# Shaping a nanobody against SmtB

The target, the bacterial HTH-type transcriptional repressor SmtB: MNINIDVESSSLAMAALASPVRLQILLWLLDPRAHFPRQRDGDLVDDGVCVGFITEKVGLSQPTVSSHMKKMSEAGLVTGKRIGNWMFYKPDRTRLEDLGLKLTCASQTDPEASNAGQLATETVS

The starting nanobody: EVQLVESGGGLVQPGGSLRLSCAASGVTSSDYDMGWFRQAPGKGREFVATHDSDGGGYRTNYADSVKGRFTISRDNAGNSVYLQMNSLRAEDTAVYYCLFLEYPDGDYSNPKWYWGQGTQVTVSS

Here is the predicted structure of the unmutated complex.
């Protein structure tokens, strides 16, 4: 199985998650009905979590939270959507799944595979 | 200004029950939601339940960890919310905070959050 990881793109994603705050926000966004009350505007899952709700839950200033969300969005970990005057953020589940699967696959490469392939070639009559 | 008074916390054995109450005063709008969050030692506040309007009726929402064990209800005549907690477990030990959400100028994407002082629930043998 070949390792097919875009190092630059993956490094940006990892850097964006190297913050306890950003990682915590992302985990909440992945299970938003467990962590946020119902939004009157925008569905927590289908539209994402309003920046106002994220701000209240994390307990930092809104400009600070907006800066964190921008970093995650630029790294491709969340997508933002404007409804009315406010941004709503949801996780990019496909991006996260792809990164996790590729790292899992990389961890499972067999360093003896080229030797096994050479042995198999040499032993075929 | 909205003020919240919580009551009903205490010490209870696993499997026991408690009923929390929260009374809101200073309410000037009929367009608001109420609910409960909780905070275990060393952790952030997590969602427990809300009782909020849904097109002329009421909608209840629960965290997965409490579904089937906790029931939120609301006083028809007043601005009070209750949380009936049954089958309590050690992991339910937390300070429980009443939440009041109001929507200034009808801006449902930027509610104003009000918190009570909290009431301690301890589940221990």

All structures and outcomes described here were computed, and none was measured in an experiment. Residues are numbered sequentially along each chain, without an antibody numbering scheme.

The site on SmtB combined a loop carrying F36, P37, R38, R40 and D41, helical residues including F53, E56 and K57, and a strand bearing W86. The nanobody's first two binding loops, CDR1 and CDR2, met the target's arginines with aspartates. Its third, CDR3, stretched from target P37 to W86, and framework residues added contacts around P37, E56 and K57. This design was the first running best, and every substitution below was made in the nanobody.

## 1. Y103K and Y108F

Both CDR3 tyrosines rested against target R40, and Y108 also touched D41. Replacing them was predicted to weaken binding greatly. No reliable pose emerged, so the new contacts were unknown. Lysine may have been repelled by R40, but the loss of the hydroxyl at 108 could also have mattered.

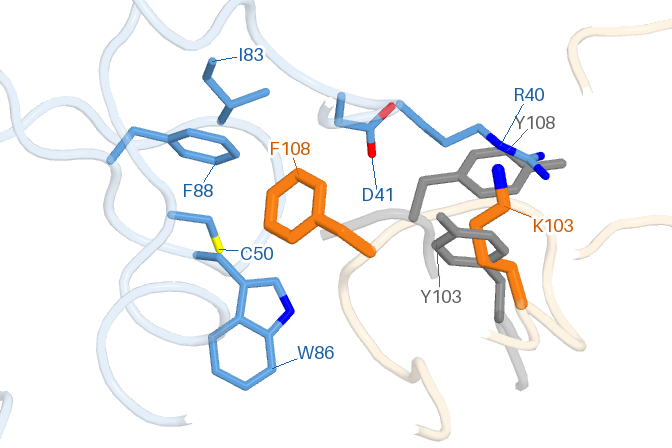
Y108F and Y103K overlaid on the earlier pose near target R40, D41 and W86, with old side chains gray, new ones orange and target residues blue. Only one of the repeated predictions is pictured each time, with dashes for its possible hydrogen bonds; the text goes by what most predictions agree on, which may be fewer bonds.

## 2. D52I and W113Y

In CDR2, D52 formed a salt bridge with target R38, while W113 in CDR3 lay against P37, F53 and E56. Predicted affinity fell sharply, and the variant could not be placed with confidence. Removing a complementary charge or shrinking a broad aromatic surface could each explain the drop.

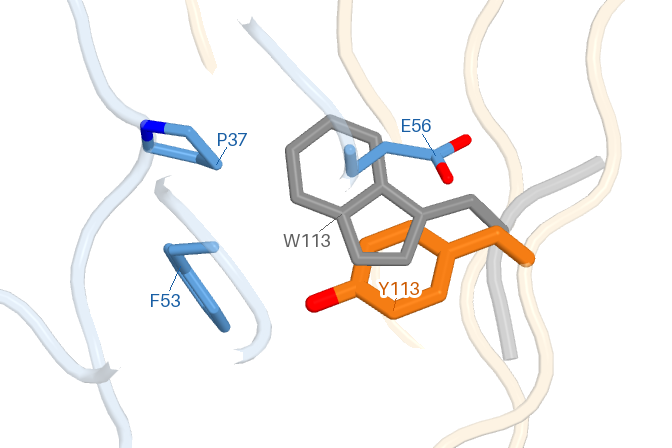
W113Y overlaid on the earlier pose beside target P37, F53 and E56.

## 3. D31E and R59W

D31 in CDR1 paired with target R40, and R59 in CDR2 pressed against R38 despite their like charges. The substitutions were expected to reduce affinity. The pose was uncertain, but glutamate's extra length or tryptophan's bulk may have outweighed any relief from repulsion.

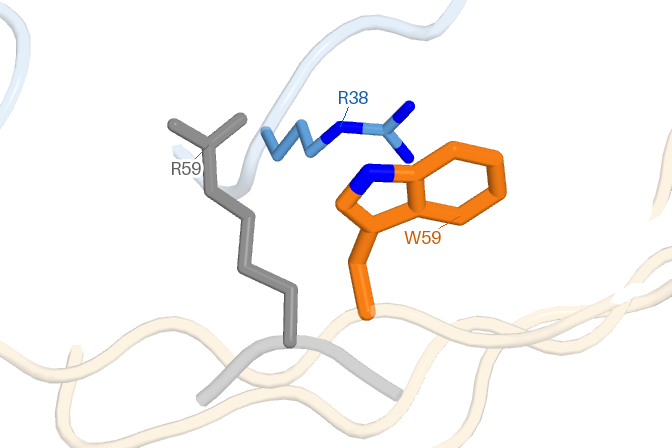
R59W beside target R38.

## 4. Y32K

Y32 in CDR1 only grazed target R40. With lysine there, predicted binding was much weaker, and no dependable pose remained. So slight a contact hardly explains the result, although a new positive charge between binder D31 and D33 might have disturbed their attraction to R40.

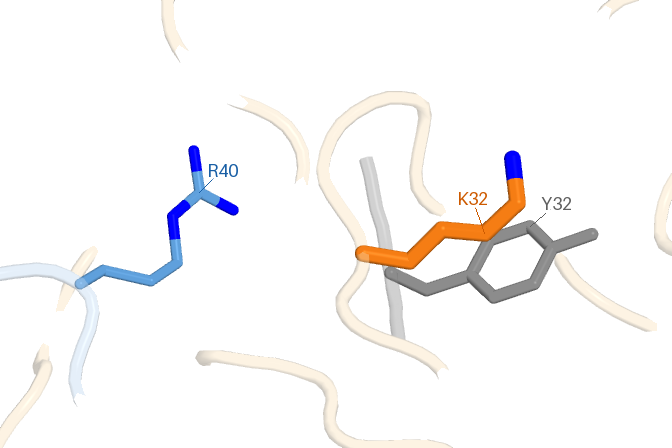
Y32K near target R40.

## 5. Y108L and P111A

Within CDR3, Y108 touched target R40 and D41, and P111 sat against F53. This pair was predicted to impair binding severely, leaving the contacts unresolved. Both substitutions removed rings, which probably cost packing surface, and losing proline may also have loosened the loop.

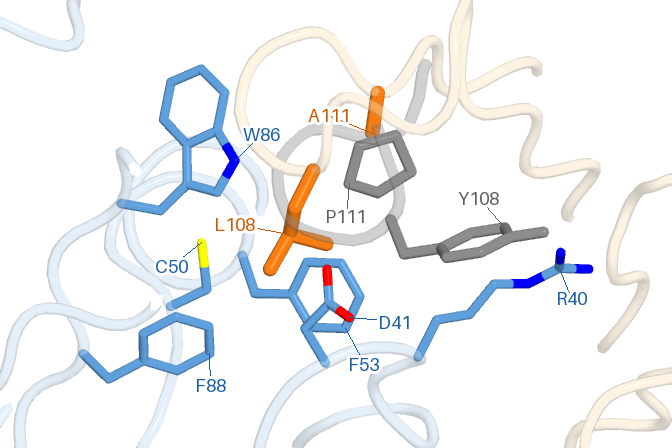
Y108L and P111A with target R40, D41, F53 and W86.

## 6. Y103W and D107N

Y103 leaned on target R40, while D107, also in CDR3, hydrogen-bonded to W86. Predicted affinity fell, so the starting design remained the running best. No trustworthy pose was available, but the larger ring may have fitted poorly, or the neutral amide may have been a poorer hydrogen-bond partner.

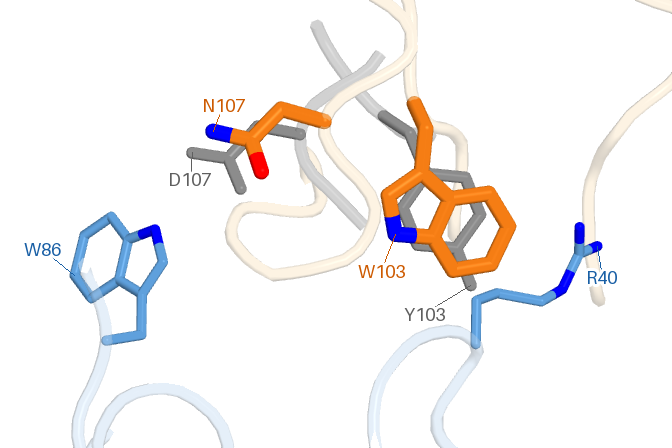
Y103W and D107N near target R40 and W86.

## 7. R59D and S109N

R59 in CDR2 held a positive charge close to target R38. S109 in CDR3 hydrogen-bonded to target D41 and touched W86. Together the substitutions were predicted to strengthen binding, and both entered the running best.

D59 formed a salt bridge with R38, and N109 packed against target C50, W86 and F88, although binder S53 lost its hydrogen bonds to R38 and R40. Turning repulsion into attraction is a plausible explanation, but the wider packing at 109 could share the credit.

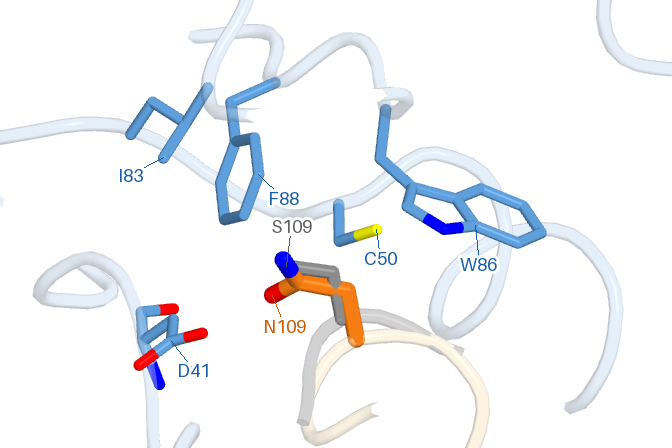
S109N among target D41, C50, W86 and F88.

## 8. D31S and N109A

D31 supplied a CDR1 salt bridge to target R40, and the newly installed N109 contacted C50, W86 and F88. Predicted binding was far weaker than for the running best. The variant had no convincing pose, perhaps because serine lacked the charge and alanine the reach of the residues they replaced.

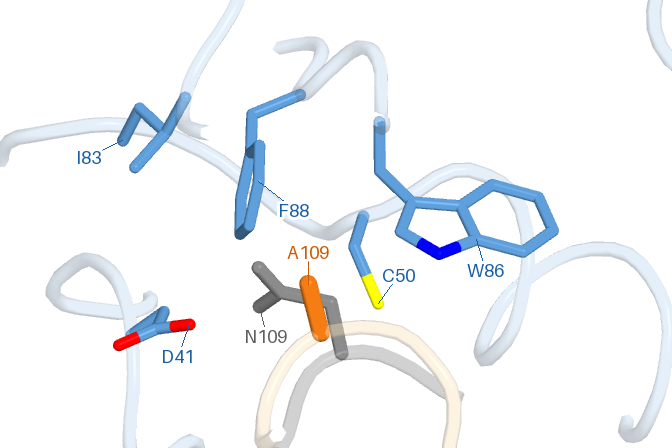
N109A with target D41, C50, W86 and F88.

## 9. N109V and P111F

In CDR3, N109 lay against target C50, W86 and F88, and P111 against F53. The pair was expected to reduce affinity substantially, and its contacts could not be assigned. Added hydrophobic surface helps only where it fits, and branched valine or bulky phenylalanine may have distorted this stretch of loop.

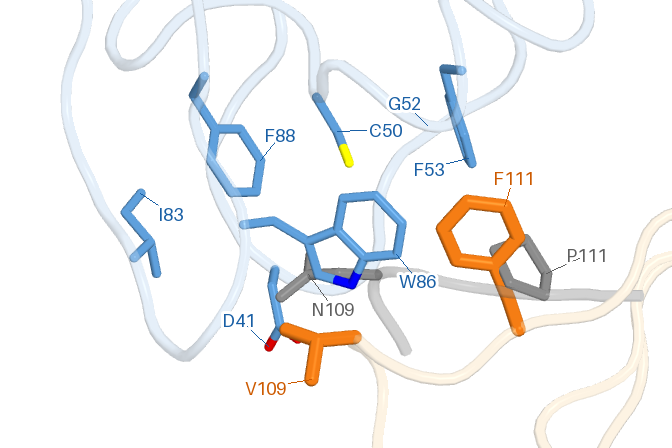
N109V and P111F near target C50, F53, W86 and F88.

## 10. Y103H and N109K

This round altered two CDR3 contacts, that of Y103 with target R40 and that of N109 with C50, W86 and F88. Predicted affinity fell steeply, with no reliable pose. Histidine may have offered R40 too little surface, or a long, charged lysine may have suited the aromatic patch poorly.

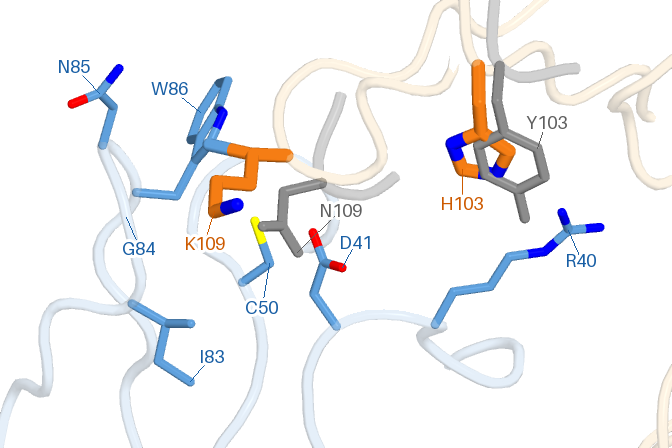
N109K and Y103H near target R40, D41, C50 and W86.

## 11. L101R and P111Y

L101 and P111 made nonpolar CDR3 contacts with target P37 and F53, respectively. The substitutions were predicted to weaken binding markedly. The arrangement of the complex was uncertain, but arginine may have buried a charge near an already positive loop, and tyrosine may have crowded F53.

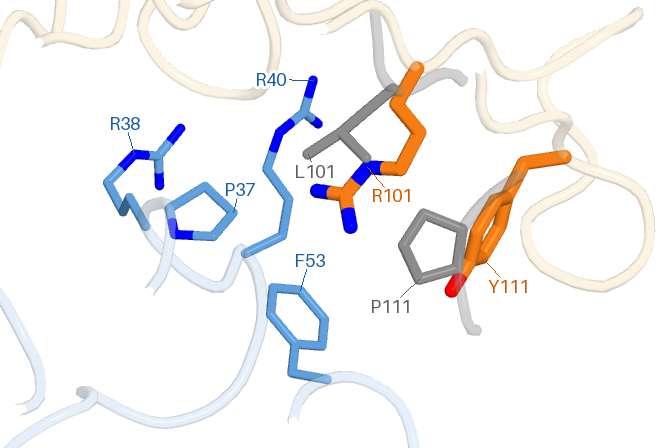
P111Y and L101R overlaid on the earlier pose with target P37, R38, R40 and F53.

## 12. S53N and D105N

S53 in CDR2 now only brushed target R40, and D105 in CDR3 had no consistent partner. Predicted binding was stronger with the two asparagines, and both were carried forward.

N53 made a backbone hydrogen bond with R40, while N105 still had no stable contact. Elsewhere, binder P111 gained packing with target G52 and W113 with K57, but W115 lost its hydrogen bond to E56. A small resettling of the interface may have helped, though neither substitution was tested alone.

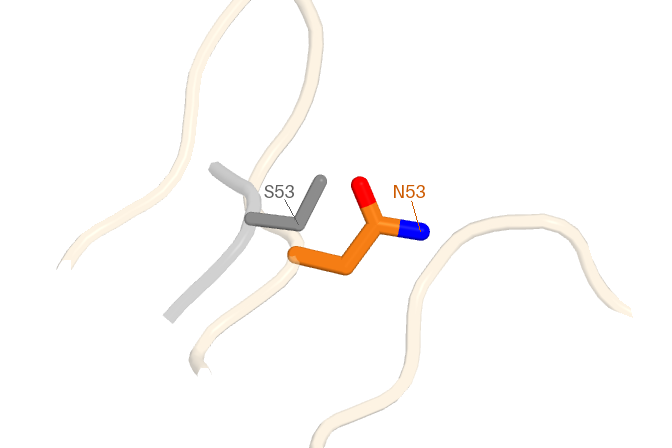
S53N, with no target residue close enough to be drawn.

## 13. D52S and N109S

D52 in CDR2 paired with target R38. N109 in CDR3 touched C50, W86 and F88, and in this running best also hydrogen-bonded to D41. The two serines were predicted to impair binding heavily, and no clear pose emerged. Serine at 109 had supported a pose in the starting design, so suspicion falls more on the loss of D52's charge, without proof.

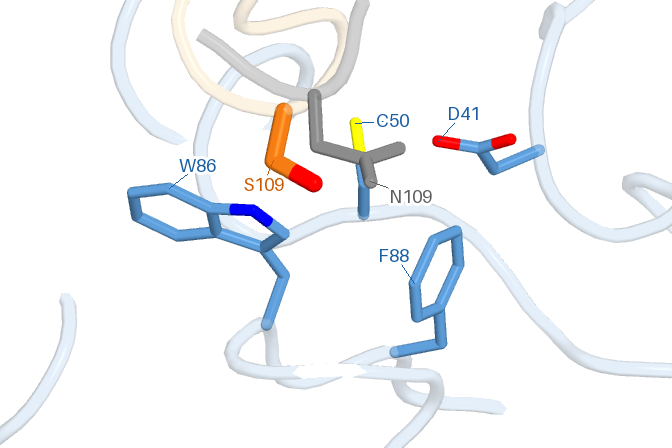
N109S beside target D41, C50, W86 and F88.

## 14. L101I

L101 in CDR3 rested on target P37. Predicted affinity rose with isoleucine, which joined the running best. I101 kept the P37 contact, while binder L99 lost its own and N109 lost contact with target C50. These contacts do not explain the gain, though branching nearer the backbone may have steadied the local structure.

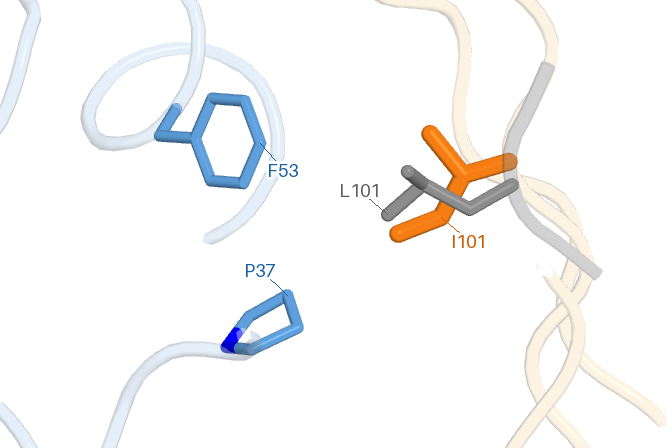
L101I beside target P37 and F53.

## 15. D54Y

D54 in CDR2 made only glancing contact with target R40. Predicted binding was essentially unchanged, and the substitution was not kept. Tyrosine likewise skimmed R40, and binder T50 lost a contact with P37. Position 54 seemed too peripheral for its charge to matter much.

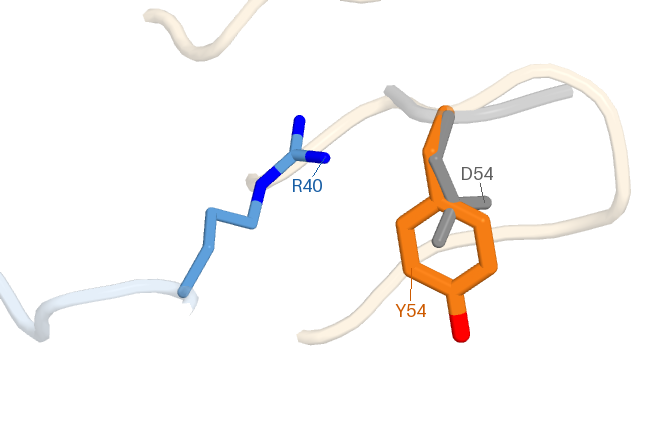
D54Y near target R40.

## 16. D59E and I101A

D59 in CDR2 packed against target R38 and formed a salt bridge with it, while I101 in CDR3 touched P37. This pair was predicted to weaken binding and was set aside.

E59 preserved both interactions, but A101 no longer reached the target consistently, and binder T50 also lost P37. New contacts from binder F47 to target A34, L99 to P37 and N109 to D41 did not compensate. Lost packing at 101 is the likelier cause, although glutamate's extra flexibility could have contributed.

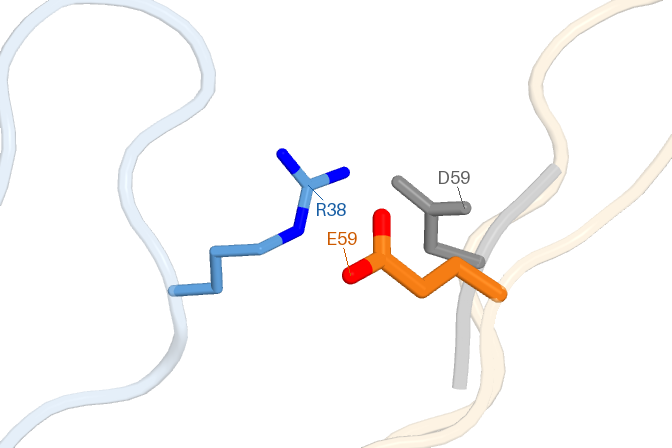
D59E beside target R38.

## 17. D54Y and D59R

Of these CDR2 aspartates, D54 scarcely reached target R40, whereas D59 paired with R38. Predicted affinity fell a long way, and the pose became unreliable. Since D54Y alone had been neutral, the likely cause was renewed repulsion between binder R59 and target R38.

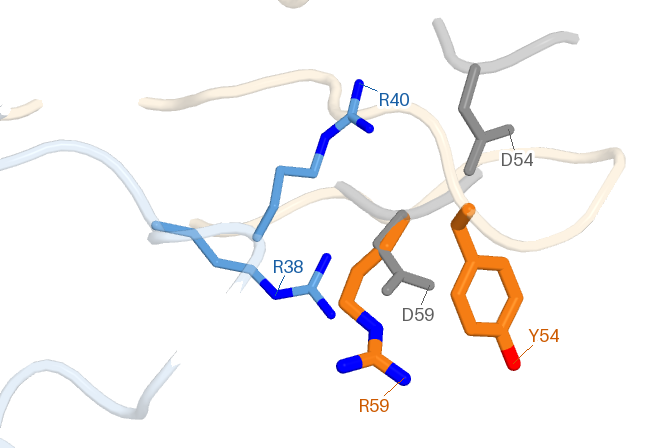
D54Y and D59R overlaid on the earlier pose near target R38 and R40.

## 18. D54Y and Y58D

D54 lay at the fringe of target R40, and Y58, also in CDR2, had no lasting target contact. The combination was expected to enhance affinity and became the running best.

Y54 made no stable contact, but D58 formed a salt bridge and a backbone hydrogen bond with target R38. Binder T60 gained a backbone hydrogen bond with R38 too, while D59 gave up its salt bridge. Given the neutral result for D54Y alone, Y58D probably drove the gain by reorganizing the contacts around R38.

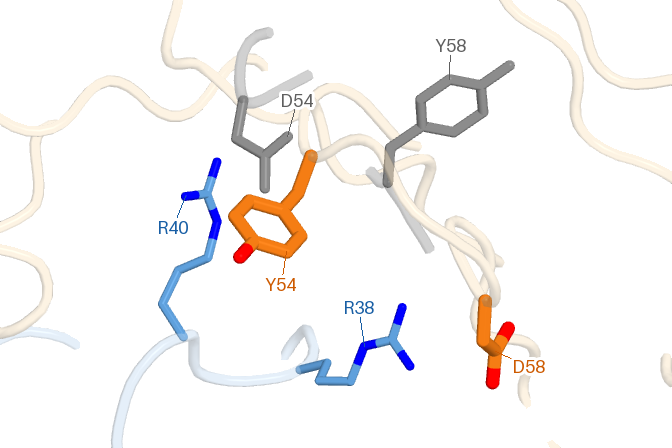
D54Y and Y58D with target R38 and R40.

## The overall best design

The design from round 18 was the overall best: EVQLVESGGGLVQPGGSLRLSCAASGVTSSDYDMGWFRQAPGKGREFVATHDNYGGGDDTNYADSVKGRFTISRDNAGNSVYLQMNSLRAEDTAVYYCLFIEYPNGDYNNPKWYWGQGTQVTVSS

It carried S53N, D54Y, Y58D, R59D, L101I, D105N and S109N. Its predicted binding was far stronger than that of the starting nanobody, and its interface was modelled with confidence.

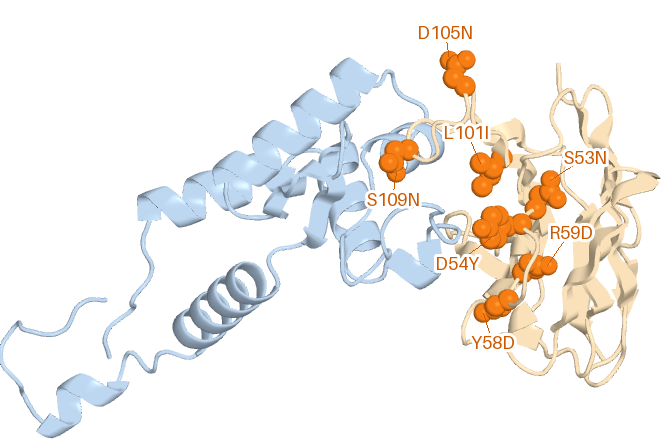
The whole final complex, with the target pale blue, the binder pale orange and side chains that differ from the start as orange spheres.

## What SmtB wants from a binder

The predictions favor acidic side chains around the target's two loop arginines. Binder D31 and D33 paired with R40, and D52 and D58 with R38. Aspartate was also favored over arginine at 59, even though its salt bridge did not persist. Placement seemed to matter more than total charge, since the aspartates at 54 and 105 were dispensable.

Around target P37, the predictions favor nonpolar packing, supplied by binder F37, F47, W113 and position 101, where isoleucine outperformed leucine. Elsewhere in CDR3 they favor tyrosines at 103 and 108 against target R40, proline at 111 against G52 and F53, D107 beside W86, and asparagine at 109 against W86 and F88. Most of these preferences came from paired substitutions or modelled contacts, so their individual weights remain uncertain.

The predictions argue against positive charges near the target's arginines, as at binder positions 32, 59, 101 and 103. They also disfavor removing the acids at 31 and 52, trimming the side chains at 101 and 113, and replacing P111.